Student: The target is a sugar 3,4-ketoisomerase QdtA cupin domain-containing protein from Prevotellaceae.

Target sequence: MKKIEIIELPKIYDPRGSLTVAEENTHIPFDIKRMEWIHLGAIQPETPMELGESPVMLIALAGEITIQVIDNQPSARTITLNHPNQALILEEGCRSRITHSTKHSLLLTIHQK

Starting minibinder: EEEEYEEAFEEFVEEYLEEEGEEEVTMEVFPLPIGIYLALVMKKGAKPKLKADPESSLDLFKPGAKVTVEIEKKKGEKLKLFIFRPPQ

This is the structural model for those sequences.
């Protein structure tokens, strides 16, 4: 059974810029208790960054961020996030870490716990 | 210039909410590094408890900075997030 999901968030383009929307109980399948944003340097696989507790939604607000997910499957899954409309949802029991990021990437994490 | 983007963001969010038929709302806007903006929107009268790490506030826009926002809200109150990227 899969404990990870990738969804597309609504994006609205306008001459003012682009707007991405994420709503509790529509896109975010849990009650939000905590959010974090992380201004990243250039993370390399040799020095990965462990991410916090699941359930979580992960969004790359800027830059390109590669997430390794460990969820008791035979092999770890790797997902690259590179725009804010692509959200990665990890269910309880998943662990994740950043194995690569571009300099000045910005990660938003949205947690139930 | 940055004040101009924040006002544009707020207008954009307000237009979206009006088209959705939303009642009055409370909006908290956070300028983020690299010219990104985040808004937290809840129904008017909701009072989320927002907590940021005070030691990281001066370094928010440097690589390595992390901000944690803890949200305490009443049962049934729903949160909407808006992420704004100015034109490149």
């Amino acid at each position: 059974m899969k404990k990870i999901e990738i969804i597309e968030l609504p994006k609205i383009y306008d001459p003012r810029g682009s707007l991405t929307v994420a709503e509790e109980n529509t896109h975010i399948p849990f009650d939000i208790k905590r959010m974090e944003w992380i201004h990243l340097g250039a993370i390399q696989p040799e020095t990965p960054m462990e991410l916090g507790e699941s359930p979580v939604m992960l969004i790359a607000l800027a830059g390109e961020i590669t997430i390794q997910v460990i969820d008791n499957q035979p092999s770890a899954r790797t997902i690259t996030l590179n725009h804010p409309n692509q959200a990665l949802i990890l269910e309880e029991g998943c662990r994740s870490r950043i194995t690569h990021s571009t300099k000045h990437s910005l990660l938003l994490t949205i947690h139930q716990k | 210039e940055e004040e101009e983007y924040e006002e544009a963001f707020e207008e954009f969010v307000e237009e979206y909410l009006e088209e959705e038929g939303e009642e009055e709302v409370t909006m908290e806007v956070f300028p983020l590094p690299i010219g990104i903006y985040l808004a937290l929107v809840m129904k008017k009268g909701a009072k989320p408890k927002l907590k940021a790490d005070p030691e990281s506030s001066l370094d928010l826009f440097k690589p390595g900075a992390k901000v944690t926002v803890e949200i305490e809200k009443k049962k049934g109150e729903k949160l909407k997030l808006f992420i704004f990227r100015p034109p490149q």

How does the binder sit?

Tutor: Its fourth strand, around Val67, pairs with the target's Lys33 to His39, and its fifth, around Ile83, with the target's Ser18 to Ala22. Its helix covers the target's Arg16 and Leu19. All structures here, and all verdicts on binding, are computed rather than measured.

Student: What do the binder mutations F12D, V67Y and L79H do?

Tutor: Predicted binding is unchanged. Asp12 gives up phenylalanine's contacts with the target's Ile12 and Arg16 and sits near the like-charged Asp14. Tyr67 still meets the target's Trp37, while His79 trades the target's Ile32 for another hydrogen bond to Glu24. Gains may offset losses.

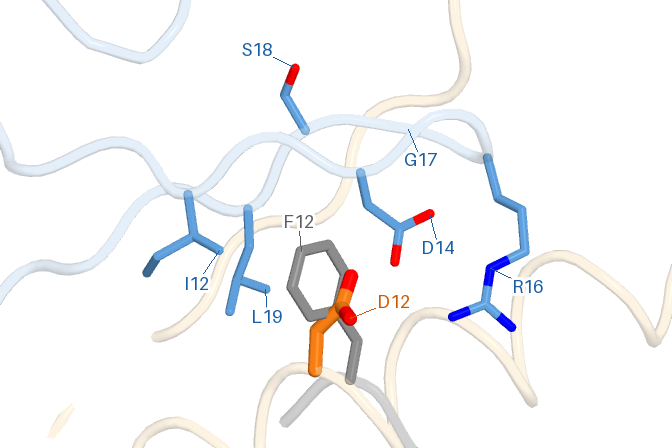
F12D near the target's Asp14 and Leu19, with the old side chain gray, the new one orange and target residues blue. Only one of the repeated predictions is pictured each time, with dashes for its possible hydrogen bonds; the text follows the consensus of the predictions, so the two can differ.

Student: And A8E with R85I?

Tutor: The pair ranks about the same. Glu8 touches the target's Arg16, as alanine does. Ile85 keeps its backbone bond to the target's Ser18, exchanging arginine's hydrogen bond to Leu61 for contact with Pro84.

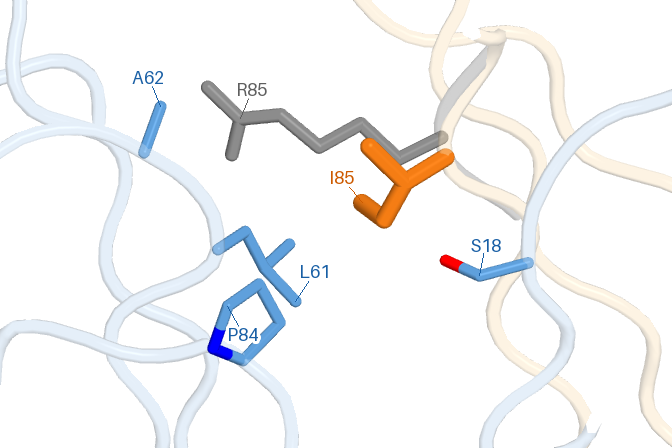
R85I with the target's Ser18, Leu61 and Pro84.

Student: What about E77Q and K78R?

Tutor: Predicted affinity holds steady. Loop position 77 only grazes the target's Glu24 either way, and Arg78 rests against the target's Asn25 like the lysine.

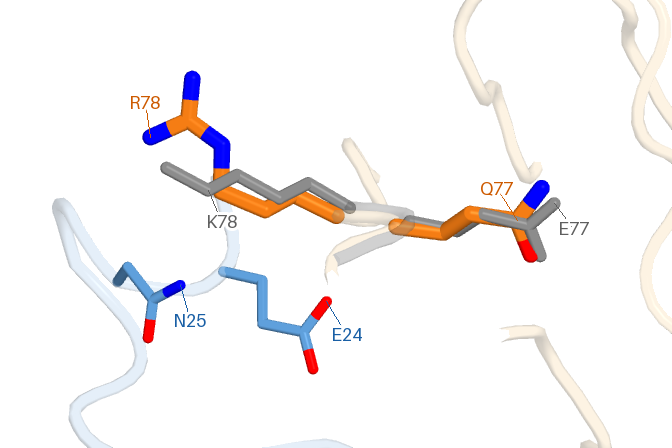
K78R and E77Q beside the target's Glu24 and Asn25.

Student: Suppose K78R comes with A8Q.

Tutor: Predicted binding stays level. Arg78 now forms a salt bridge with the target's Glu23 and hydrogen bonds to Glu24 and Thr26, while Gln8 hardly reaches the target's Arg16. Exposed polar bonds compete with water, so they may add little.

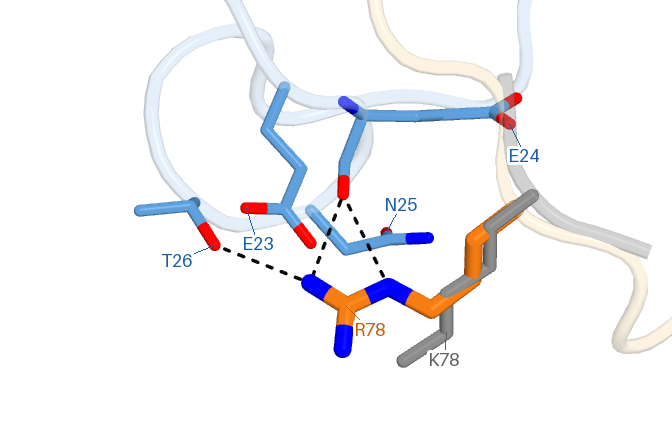
K78R with the target's Glu23, Glu24 and Thr26.

Student: How do F84E and P87F fare?

Tutor: They rank much as before. Glu84 retains the target's Leu19 but loses Arg16 and Gly17, and Phe87 leaves Arg16 too. These contacts seem dispensable.

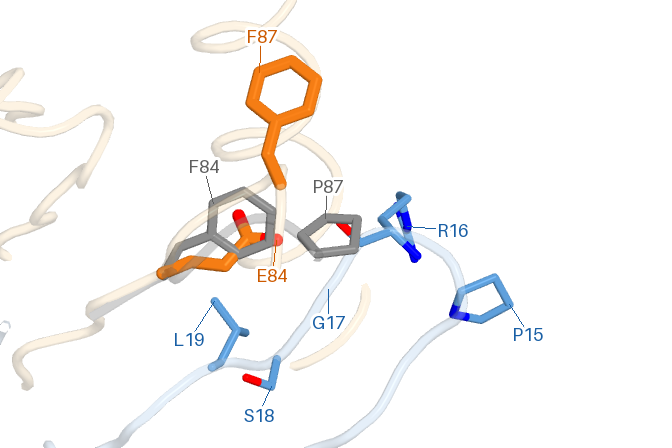
F84E and P87F near the target's Arg16, Gly17 and Leu19.

Student: What of A65T, V67E and F84Y?

Tutor: Predicted binding is sharply reduced, and the binder cannot be placed reliably. I suspect Glu67, which puts a charge where valine lies against the target's Trp37. But Thr65 could disturb pairing with the target's His39, and Tyr84 is not cleared either.

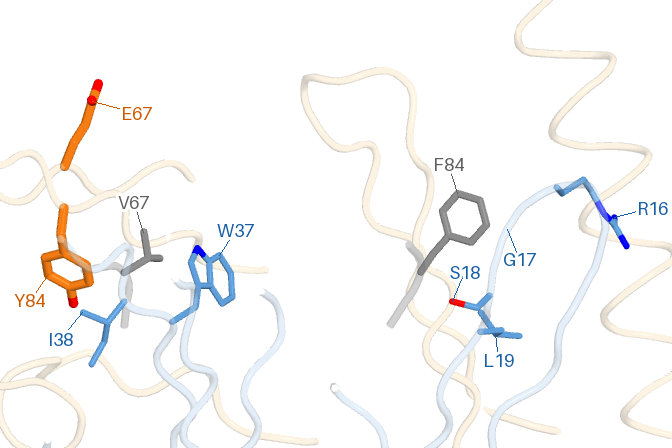
F84Y and V67E laid onto the earlier design's pose, near the target's Arg16, Leu19 and Trp37.

Student: And trimming side chains with I71V and F84A?

Tutor: No real change in affinity is predicted. Val71 keeps its backbone bond to the target's Lys33 and leans on that residue instead of Met35. Ala84 touches only the target's Leu19, again suggesting the ring is optional.

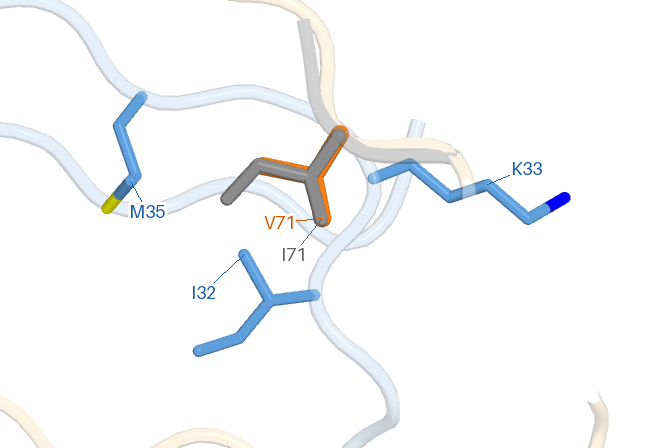
I71V with the target's Lys33 and Met35.

Student: What happens with F61H and F82Q?

Tutor: The design ranks about equally. His61 loses the backbone hydrogen bond to the target's His39, and Gln82 merely brushes the target's Leu19 and Val21, which phenylalanine covers. The contacts don't explain why this costs so little.

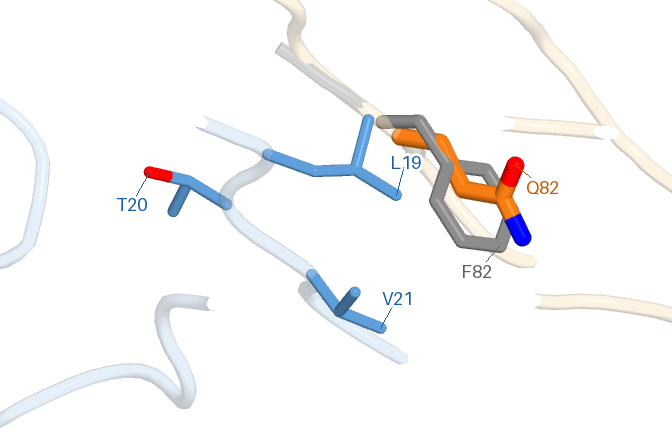
F82Q beside the target's Leu19, Thr20 and Val21.

Student: How about T26E and K74E?

Tutor: Predicted binding is unaffected. Neither position has lasting contact with the target, before or after.

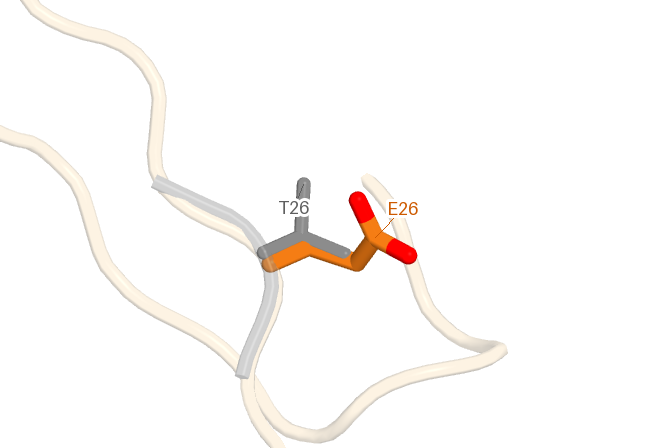
T26E, with no target residue close enough to draw.

Student: What do V67I and R85S give?

Tutor: A similar ranking. Ile67 preserves the nonpolar contact with the target's Trp37. Ser85 drops the bond to the target's Leu61 but still pairs with Ser18, which takes only backbone atoms.

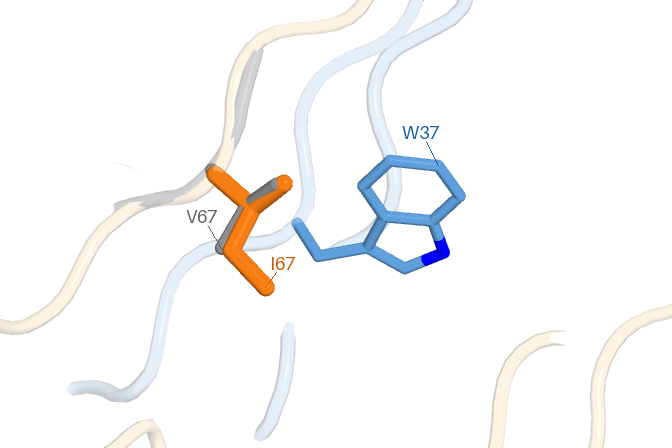
V67I against the target's Trp37.

Student: And K62T with E70A?

Tutor: Predicted affinity stays put. Thr62 maintains the backbone bond to the target's His39, and position 70 only skims the target's Lys33 and Arg34 either way. The best design so far remains the starting one.

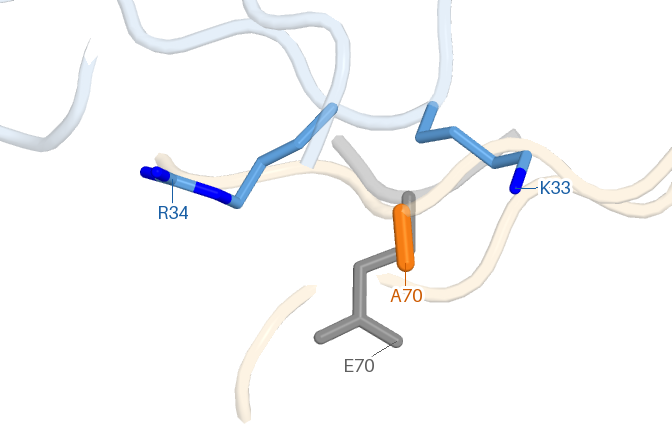
E70A near the target's Lys33 and Arg34.

Student: What follows from F61N and R85I?

Tutor: Predicted binding is improved, and both mutations carry forward. Asn61 keeps the backbone bond to the target's His39, and the binder's Leu60 adds another. Ile85 again meets the target's Pro84, a suitable nonpolar partner. However, both added contacts also appear in the neutral step with A8E, so neither mutation can take sole credit.

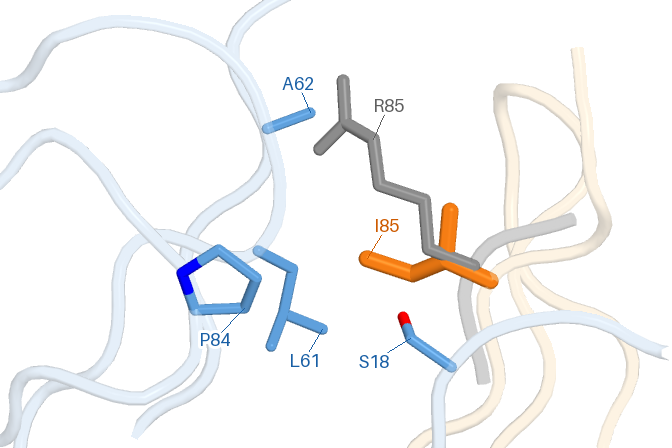
R85I with the target's Ser18, Leu61 and Pro84.

Student: Building on that, what about E11M, A65K and I85V?

Tutor: They rank level with the best design so far. Position 11 stays at the fringe of the target's Arg16, and Lys65 keeps its backbone pairing with the target's His39. The shorter Val85 loses the target's Pro84, so that contact seems inessential.

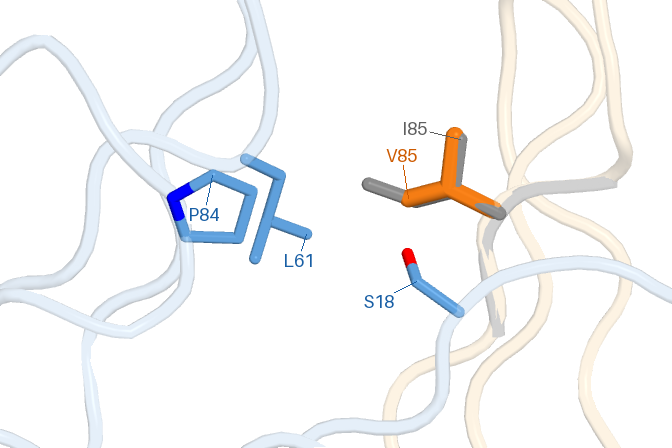
I85V near the target's Ser18 and Pro84.

Student: And A65S with V69I?

Tutor: Predicted binding is unchanged. Ser65 still pairs with the target's His39. Ile69, like valine, bonds to the target's Met35 backbone and lies against Trp37.

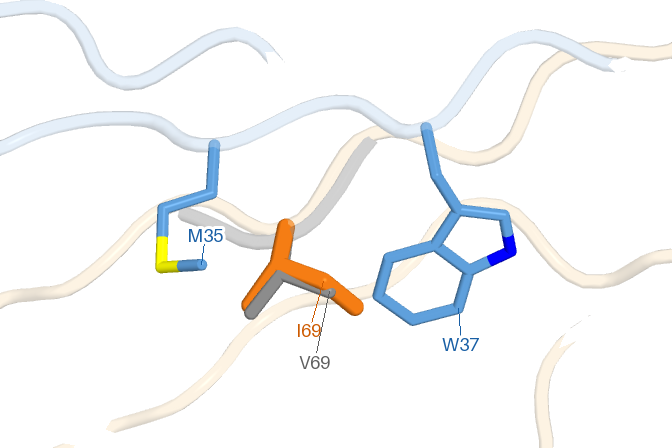
V69I with the target's Met35 and Trp37.

Student: Suppose V69I comes with I36V and L60M.

Tutor: That is predicted to strengthen binding, and all three join the best design so far. Val36 still touches the target's Leu61 and Leu106, Met60 keeps the backbone bond to His39, and Ile69 stays on Met35 and Trp37. A subtly better nonpolar fit is possible, but the contacts neither explain the gain nor single out a mutation.

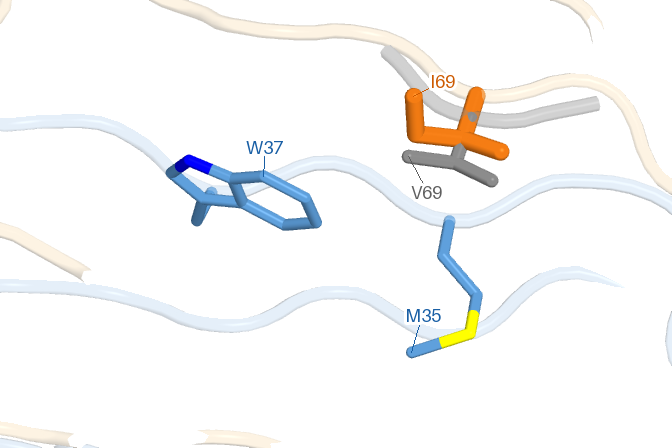
V69I beside the target's Met35 and Trp37.

Student: What do F9M and K62E do?

Tutor: Predicted affinity is about the same. Met9 loses the target's Leu19, but the binder's Val13 and Phe84 pick it up, perhaps compensating. Glu62 holds the target's His39 through its backbone despite the charge reversal.

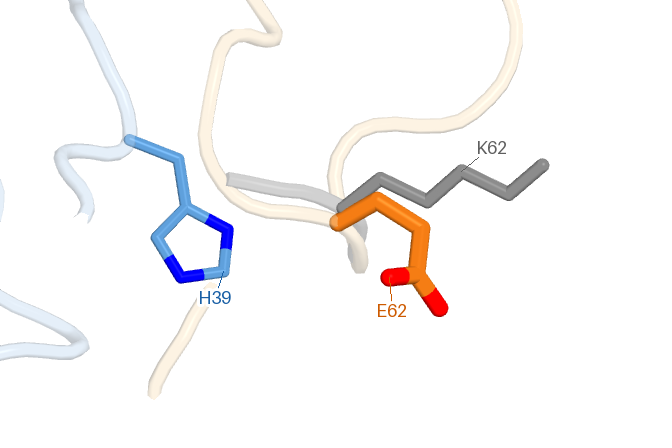
K62E next to the target's His39.

Student: And L40E with V67I?

Tutor: The pair ranks far worse, with no trustworthy placement on the target. Ile67 is tolerated in an earlier step, so suspicion falls on Glu40. It replaces a leucine against the target's Met35, where burying a charge would be costly.

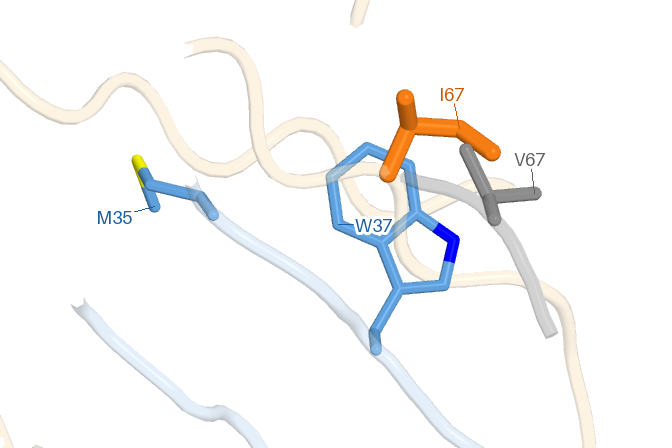
V67I laid onto the earlier design's pose, near the target's Met35 and Trp37.

Student: What about F30Y, L40M and F82W?

Tutor: Predicted affinity decreases. Tyr30 still meets the target's Trp37 and Met40 its Met35, while Trp82 adds the target's Ile12 to Leu19 and Val21. Meanwhile the binder's Tyr16 loses Val21 and its Ala8 loses Arg16. The larger ring may crowd the helix, though any of the three could be responsible.

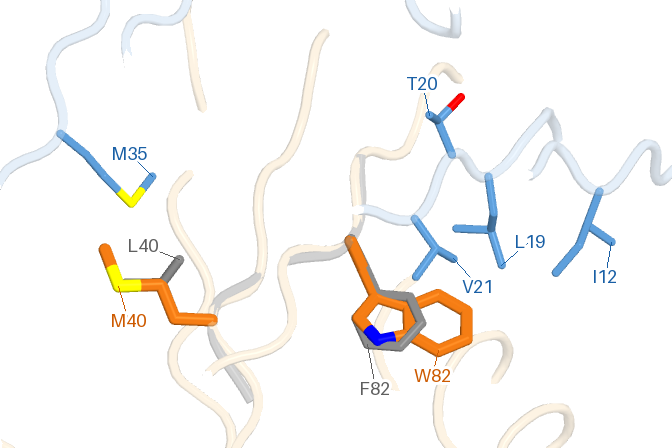
F82W and L40M with the target's Ile12, Leu19, Val21 and Met35.

Student: Which design comes out best overall?

Tutor: The one carrying I36V, L60M, F61N, V69I and R85I, which ranks better than the start and has a confidently predicted interface.

Its sequence: EEEEYEEAFEEFVEEYLEEEGEEEVTMEVFPLPIGVYLALVMKKGAKPKLKADPESSLDMNKPGAKVTIEIEKKKGEKLKLFIFIPPQ

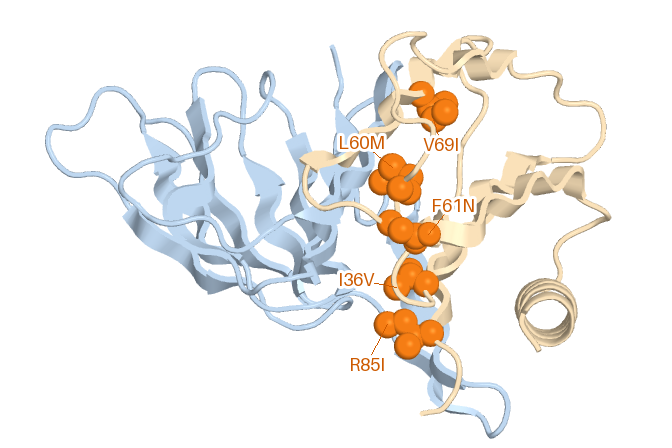
The final complex, with the target pale blue, the binder pale orange and side chains that differ from the start as orange spheres.

Student: So what does this target want from a binder?

Tutor: The predictions favor backbone pairing along two target strands: binder residues 64 to 71 with Lys33 to His39, and 81 to 85 with Ser18 to Ala22. Between them they favor nonpolar side chains, with the binder's Phe30, Leu32, Leu38, Val67 and Ile69 against the target's Trp37, and Leu40 against Met35. The binder's Val36, Leu81 and Ile83 meet further hydrophobic target residues, including Leu61 and Ile110.

Binder positions 62, 65, 78 and 84 accept varied side chains, and extra polar contacts at the rim bring no clear predicted gain. Avoid glutamate at binder positions 40 and 67, and be wary of extra bulk at 82, remembering that these warnings are inferred from combined mutations.